The starting design is a helical minibinder of 79 residues, set against a DUF5648 domain-containing protein from Mortierellaceae. All structures and binding outcomes here come from computation, not from measurement.

Target sequence: MMITGTDHYYSTDPKNLPASGYTFEGITGYLYPDKFANTVPLHHWFNPTLGDNFYTIDEPNLPSTNGYEYKGIVGYIYQTASRGIVPLLRFCHENGDHFYTTDPRGELMSRFRYVLERVEGYLFPEPVDGTIPLFRWVKGPLG

Starting binder: NKLFKSIMRDYEEFAKYIKTDKKRAKELLEQLLKKYPGLPLAARQEAGEVIRVIEGDGDADFIEENAYYLKAILEILAQ

Predicted structure:
Amino acid sequence: MMITGTDHYYSTDPKNLPASGYTFEGITGYLYPDKFANTVPLHHWFNPTLGDNFYTIDEPNLPSTNGYEYKGIVGYIYQTASRGIVPLLRFCHENGDHFYTTDPRGELMSRFRYVLERVEGYLFPEPVDGTIPLFRWVKGPLG
Amino acid sequence: NKLFKSIMRDYEEFAKYIKTDKKRAKELLEQLLKKYPGLPLAARQEAGEVIRVIEGDGDADFIEENAYYLKAILEILAQ
Repeated sequence: MMITGTDHYYSTDPKNLPASGYTFEGITGYLYPDKFANTVPLHHWFNPTLGDNFYTIDEPNLPSTNGYEYKGIVGYIYQTASRGIVPLLRFCHENGDHFYTTDPRGELMSRFRYVLERVEGYLFPEPVDGTIPLFRWVKGPLG
Repeated sequence: NKLFKSIMRDYEEFAKYIKTDKKRAKELLEQLLKKYPGLPLAARQEAGEVIRVIEGDGDADFIEENAYYLKAILEILAQ
């Protein structure tokens, strides 16, 4: 099955799912719901043409020039490494899908032609006081 | 693949010194970044974090943790 129309969706609200067709995959990591210490906002964008949910700590004006609509702040993460936090790896597929994981093997998504783009930031792999889970869902054909 | 073999050889040389000679480890990682200017962004970011941790007097365990993620990223990029 080709990875066409696949989208990964991330949210801290387990009841606020996108439209039908998404399957829960698990917790990606833990982040702050509000600004804490040196954390920065993780911005959520959506491209209705691609059906892609995109998350970045970069300032919001760049994605709007590529058909993305701003959806708000998902939560707050760190820009640099420190004890207790791990890299949030960002991958992109040629179909436009963005995939995020803290797995140092990238959940083997390179096998599905996902290409590691960058480290988006750093967040907690386990719960820490004041943090909440970042959940992941997937829609589309991933076998 | 020959390029990534060369990068990984230089990575392993850097990693030898983390516990015994942080200054040498930093120098070797800086040399790696200079030697491979086409290294993808994710790897450059994590290498920069390793350097920053060394410069901030991070202990060997913390440096090794960041080096582990650098290695993991390099291995992903080789696939």

The binder rests mainly on its third and fourth helices. Helix 3 runs past the target's strand residues Leu116, Arg118, Val119 and Tyr122 to a loop carrying Thr80 and Ala81. Helix 4 covers a largely hydrophobic surface formed by the target's Val86, Pro87, Leu89, Phe91, Pro104 and Leu116. Between these helices, the binder's Asp59 makes a salt bridge with target Arg83.

Each mutant is compared with the parent, meaning the best design so far. Replacements always refer to the binder.

## Leu41 and Ala42

Q: What do L41F and A42Q do together on helix 3?

A: The mutant ranks far worse. In the parent, Leu41 leans on target Arg118, and Ala42 fits against Leu116 and Arg118. Both new side chains are larger and may crowd this strand, but the mutant has no reliable placement to show which is at fault.

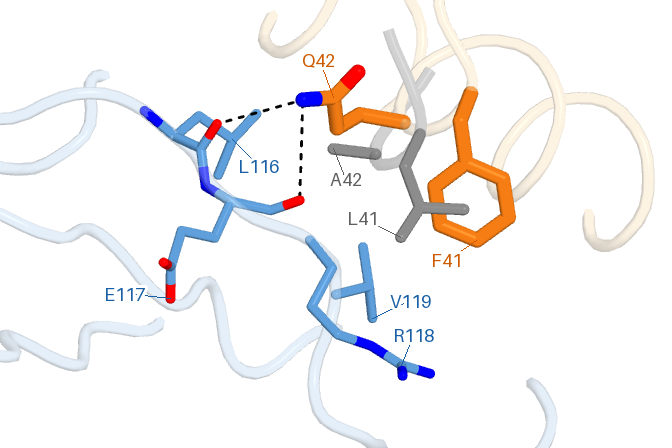
L41F and A42Q beside target Leu116 and Arg118, with old side chains in gray, new ones in orange and target residues in blue. Throughout, dashed lines are the polar contacts of just the one model drawn; only those that persist from model to model count as bonds in the text.

## Arg52, Phe62 and Ala72

Q: How does the binder take R52Y, F62S and A72Q?

A: The modelled interface deteriorates sharply. The parent's Arg52 touches target Thr80 and hydrogen-bonds to the Ala81 backbone, Phe62 lies against Ser82 and Arg83, and Ala72 meets Pro104. All these spots change at once and the docking becomes uncertain, so no single replacement can be blamed.

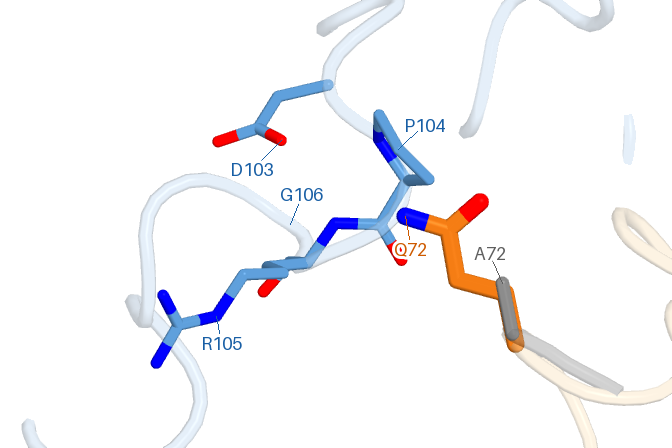
A72Q near target Pro104 and Arg105, with the mutant laid onto the parent's pose.

## Methionine at 62

Q: What happens with F62M alone?

A: It is predicted to weaken binding. The binder's Phe62 covers target Ser82 and Arg83, whereas methionine keeps only Ser82. A flat ring can lie along an arginine side chain, and a narrow, flexible chain probably supplies too little of that surface.

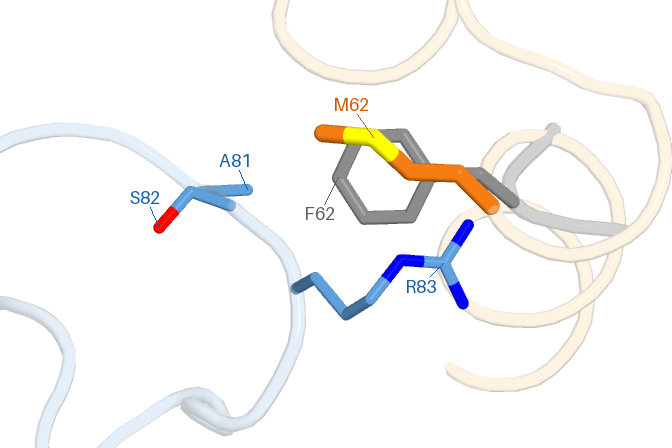
F62M beside target Ser82 and Arg83.

## Aspartate at 62

Q: And F62D, which puts a negative charge at the same spot?

A: This mutant ranks worse than the parent. Aspartate touches target Arg83 and forms a salt bridge with it, but gives up Ser82. Together with the methionine result, this suggests that spanning both loop residues is worth more than another charge pair with an arginine already served by binder Asp59.

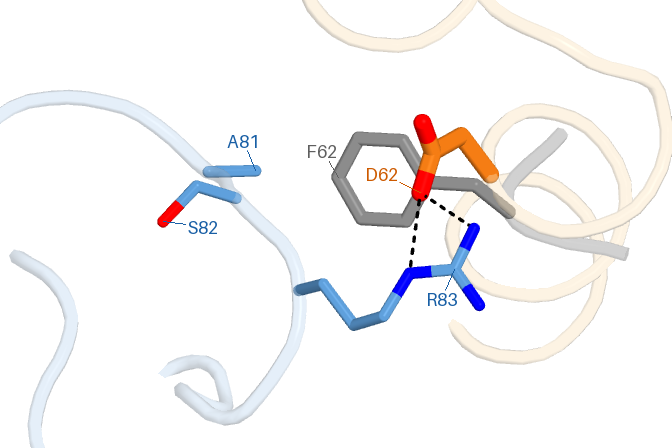
F62D beside target Ser82 and Arg83.

## Glu46 and Tyr69

Q: What comes of pairing E46Q with Y69F?

A: The modelled interface improves, and this mutant becomes the parent. Gln46 keeps the glutamate's hydrogen bond to target Tyr122 without the charge. Phe69 stays on target Val86 and Pro87, though it loses the tyrosine's contact with Pro104. Shedding a charge and a hydroxyl may make these side chains easier to bury, but their contributions cannot be separated.

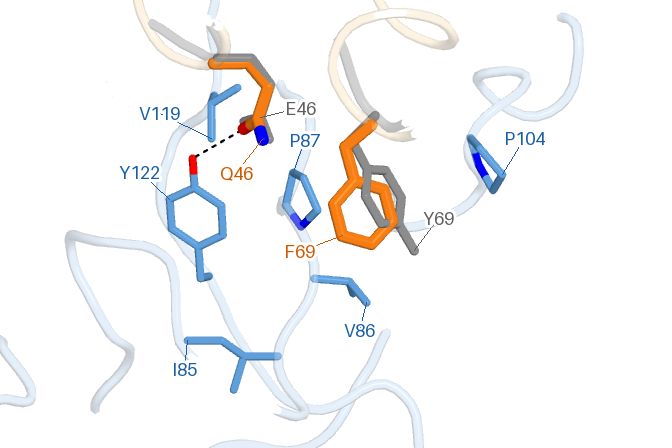
E46Q and Y69F with target Val86, Pro87, Pro104 and Tyr122.

## Gln45, Ala72 and Ile76

Q: How do Q45D, A72T and I76W fare?

A: The trio is predicted to be very harmful, leaving no trustworthy arrangement of the complex. The parent's Gln45 rests on target Val119 and hydrogen-bonds to its backbone, Ala72 touches Pro104, and Ile76 nestles among Phe91, Arg105 and Leu116. Aspartate is shorter and a poor hydrogen donor, threonine adds a branch, and tryptophan is much bulkier. Any of these could spoil the fit.

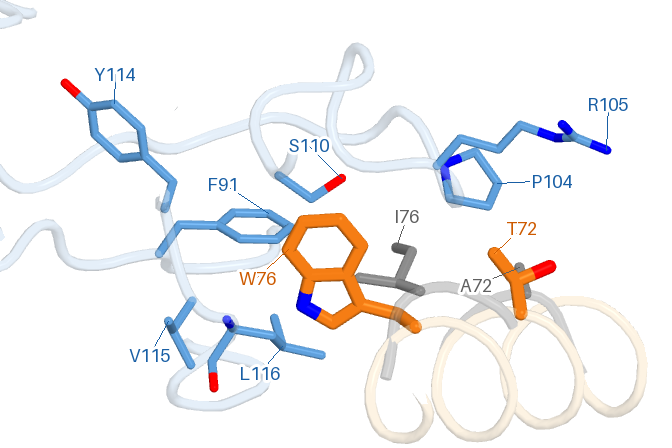
A72T and I76W near target Phe91, Pro104, Arg105 and Leu116.

## Leu41 and Glu49

Q: What is the effect of L41K with E49D?

A: The pair is predicted to weaken binding greatly. Lysine brings a positive charge to where Leu41 touches target Arg118. Aspartate shortens Glu49, which in this parent contacts target Thr80, Ala81 and Tyr122 and hydrogen-bonds to the Ala81 backbone. Repulsion and lost reach are both plausible, though the mutant's position is too uncertain to confirm either.

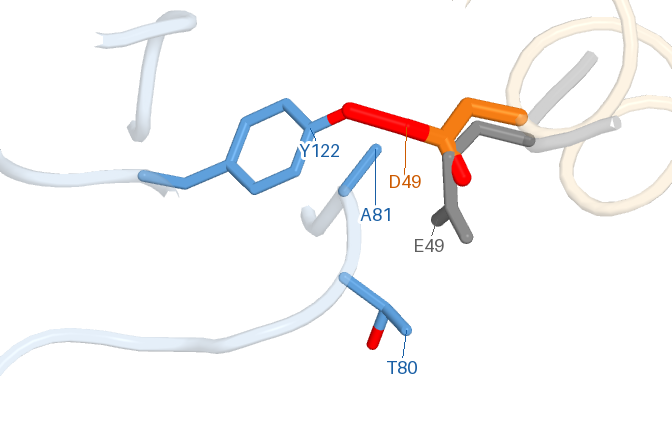
E49D near target Thr80, Ala81 and Tyr122.

## Asparagine at 45, tryptophan at 49

Q: What if helix 3 carries Q45N and E49W?

A: The ranking is much worse, with no convincing docked structure. In the parent, these positions hydrogen-bond to the target backbone at Val119 and Ala81. Asparagine keeps the amide but may fall short, while tryptophan swaps a carboxylate for a large ring system, so both bonds are at risk.

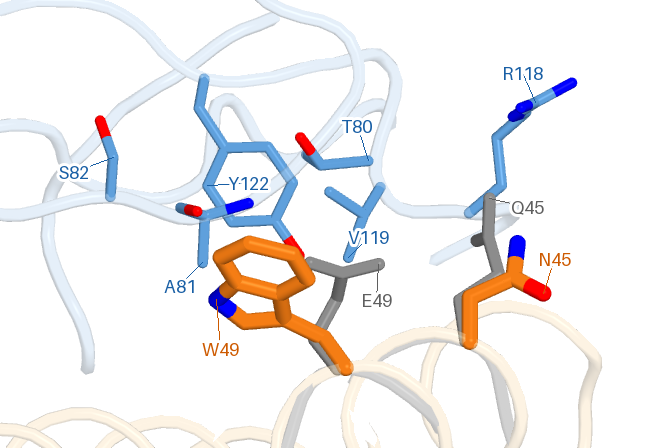
Q45N and E49W near target Ala81, Val119 and Tyr122, with the mutant laid onto the parent's pose.

## Glu49 and Phe62

Q: Where do E49K and F62W leave the design?

A: They leave it ranking far worse, and without a settled binding mode. Unlike Glu49, lysine cannot accept a hydrogen bond from the target's Ala81 backbone. Tryptophan preserves the aromatic character of Phe62 but needs more room beside Ser82 and Arg83. Since they arrive together, tryptophan's own effect remains unknown.

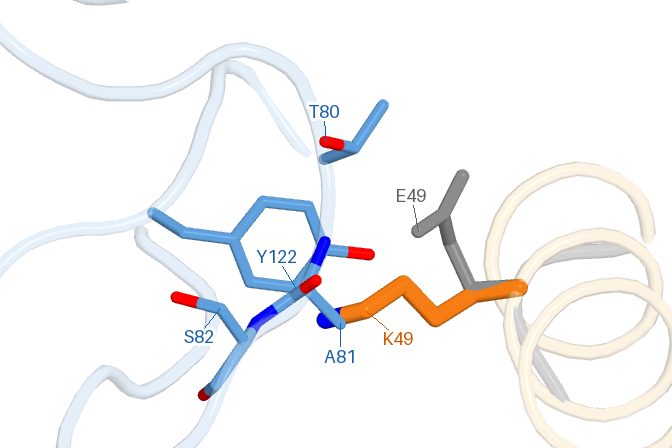
E49K near target Thr80, Ala81 and Tyr122, with the mutant laid onto the parent's pose.

## Methionine at 45, leucine at 49

Q: How does the hydrophobic pair Q45M and E49L compare?

A: The modelled interface deteriorates badly, and the binder finds no dependable seat. Neither side chain can reproduce the parent's hydrogen bonds to target Val119 and Ala81. Covering backbone groups without giving them a polar partner is costly, which may explain the result.

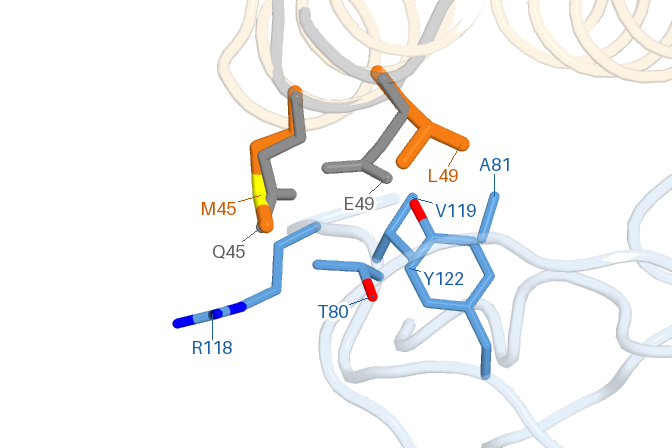
Q45M and E49L near target Thr80, Ala81, Val119 and Tyr122.

## Asparagine at 72

Q: What does A72N do by itself on helix 4?

A: It is predicted to strengthen binding and is carried forward. Asparagine touches target Pro104 just as alanine does, while the binder's Tyr68 loses its contact with that proline. No new hydrogen bond appears, and the contacts do not explain the gain.

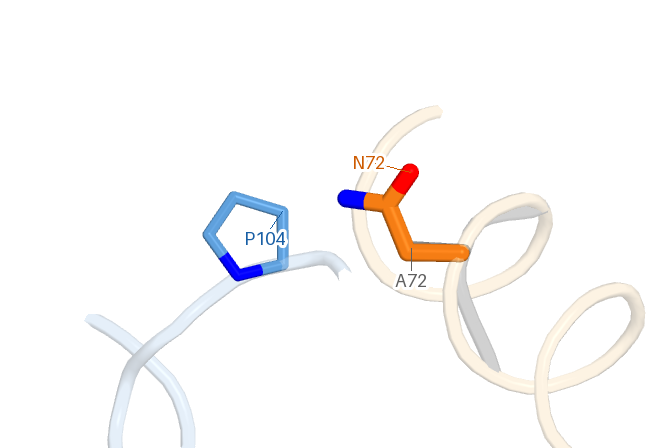
A72N beside target Pro104.

## Tyr68 and Leu77

Q: What follows from Y68Q and L77A?

A: The ranking is essentially unchanged, so the parent stays. Neither tyrosine nor glutamine at 68 holds a steady contact with the target. Ala77 loses the leucine's contact with target Leu116, and binder Ile73 also slips off that residue, while binder Gln79 gains a hydrogen bond to target Ser110. The gain and losses may roughly cancel.

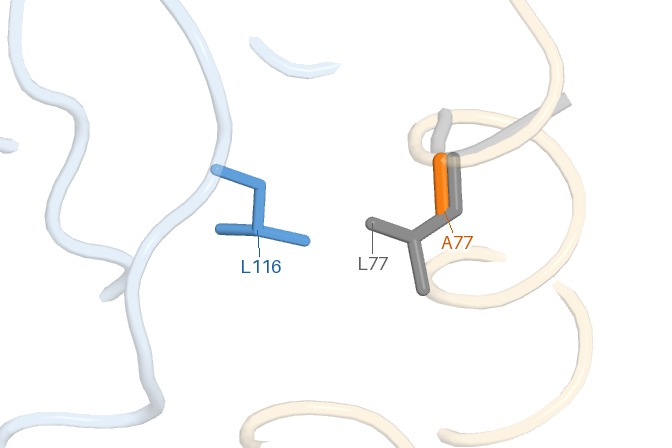
L77A beside target Leu116.

## Gln45, Arg52 and Ile76

Q: How do Q45M, R52N and I76G play out?

A: They are predicted to be severely harmful, and no clear docking emerges. Arg52 only grazes target Thr80 in this parent, so the other replacements are likelier suspects. Methionine cannot make Gln45's hydrogen bond to target Val119. Glycine removes the side chain lying among Phe91, Arg105 and Leu116, and also tends to destabilize helices.

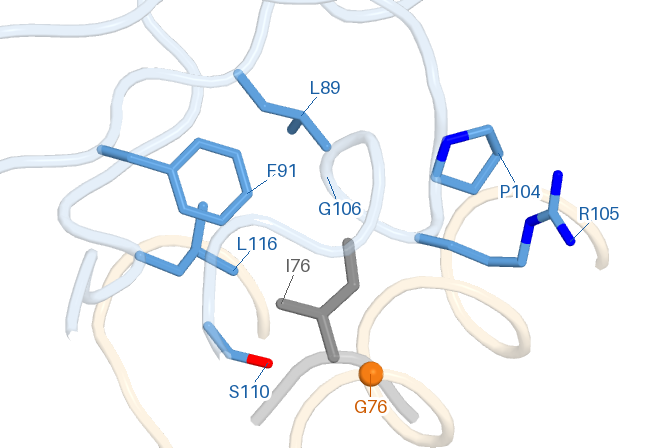
I76G near target Phe91, Arg105 and Leu116.

## Ala42, Gln45 and Phe62

Q: What about A42R, Q45Y and F62M in combination?

A: This mutant ranks far worse, with its placement unresolved. Arginine puts bulk and positive charge where Ala42 meets target Leu116 and Arg118, and tyrosine displaces the amide bonded to target Val119. F62M is already unfavorable alone in the starting design, so several penalties may be adding up.

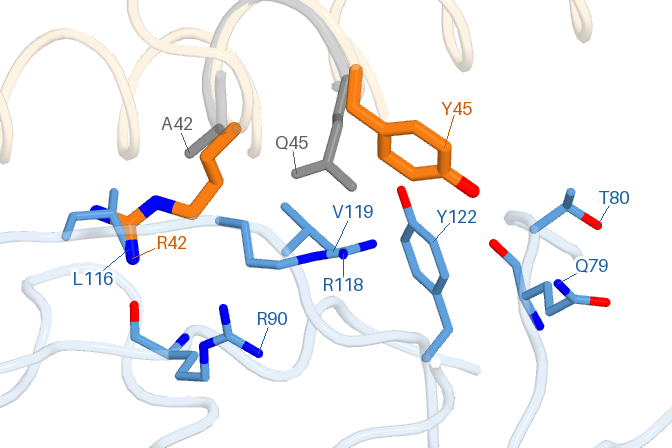
A42R and Q45Y near target Leu116, Arg118 and Val119, with the mutant laid onto the parent's pose.

## Phenylalanine at 46

Q: What does Q46F do on its own?

A: It is predicted to weaken binding substantially. The ring touches target Pro87, Val119 and Tyr122, but the glutamine's hydrogen bond to Tyr122 is gone. Binder Leu41 also loses target Arg118, and binder Glu49 loses Tyr122. The new packing seems to come at the expense of both a polar link and the seating of helix 3.

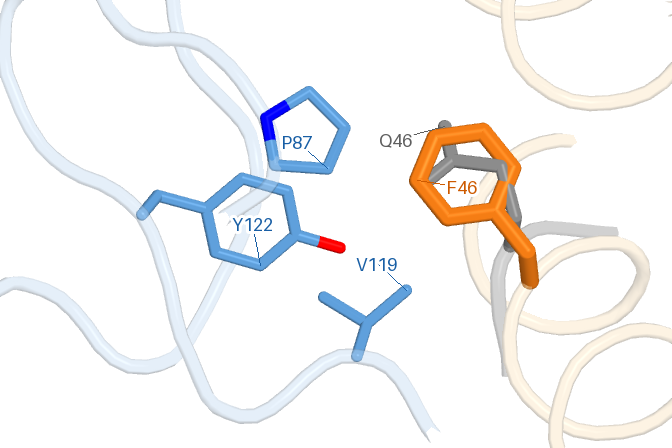
Q46F among target Pro87, Val119 and Tyr122.

## Gln31, Val53 and Tyr68

Q: What is the result of Q31N, V53I and Y68Q?

A: The set is predicted to be helpful, and all three replacements are kept. Positions 31, on helix 2, and 68 have no lasting target contact before or after. Ile53 just brushes target Ala81, which valine does not steadily reach. That light touch hardly explains the gain, and no replacement can be credited individually.

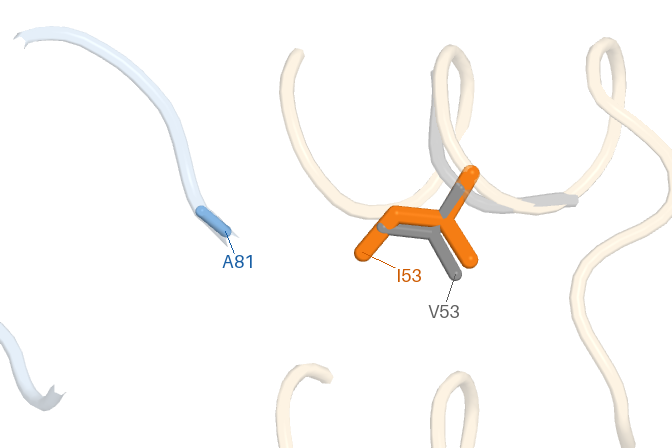
V53I beside target Ala81.

## What this target wants

That last mutant is the overall best. It carries Q31N, E46Q, V53I, Y68Q, Y69F and A72N, ranks far better than the start, and has a confidently predicted interface.

Final binder: NKLFKSIMRDYEEFAKYIKTDKKRAKELLENLLKKYPGLPLAARQQAGEVIRIIEGDGDADFIEENAQFLKNILEILAQ

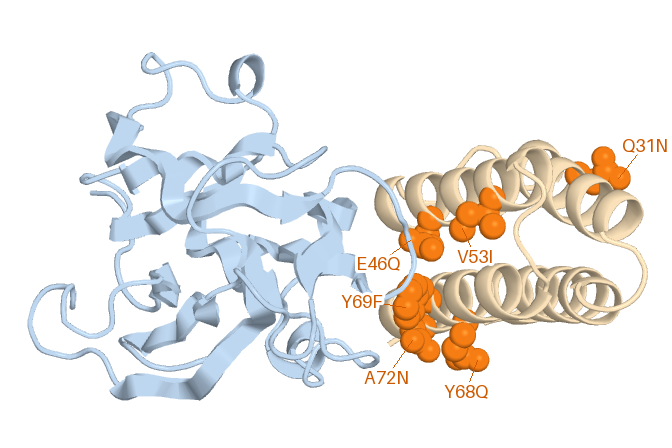
The final complex, with the target in pale blue, the binder in pale orange and side chains that differ from the start as orange spheres.

On binder helix 3, the predictions favor polar side chains with enough reach: Gln45 for the target's Val119 backbone, Gln46 for Tyr122 and Glu49 for the Ala81 backbone. They also favor retaining Leu41 and the small Ala42 against target Arg118. The evidence at 41, 42, 45 and 49 comes only from combined replacements, but every mutant altering them ranks far worse.

On helix 4, they favor Phe62 across target Ser82 and Arg83, with binder Asp59 supplying the salt bridge nearby. Phe69 on Val86 and Pro87, Asn72 at Pro104, and Ile73 and Ile76 over Leu89, Phe91 and Leu116 complete the core. Binder Leu77 and Gln79 add contacts with target Leu116 and Ser110, although positions 68 and 77 appear more forgiving.

The clearest things to avoid, in these predictions, are phenylalanine at 46 and methionine or aspartate at 62. More tentatively, they disfavor bulk or positive charge near target Arg118, drastic size changes at binder position 76, and shorter or hydrophobic side chains at 45 and 49.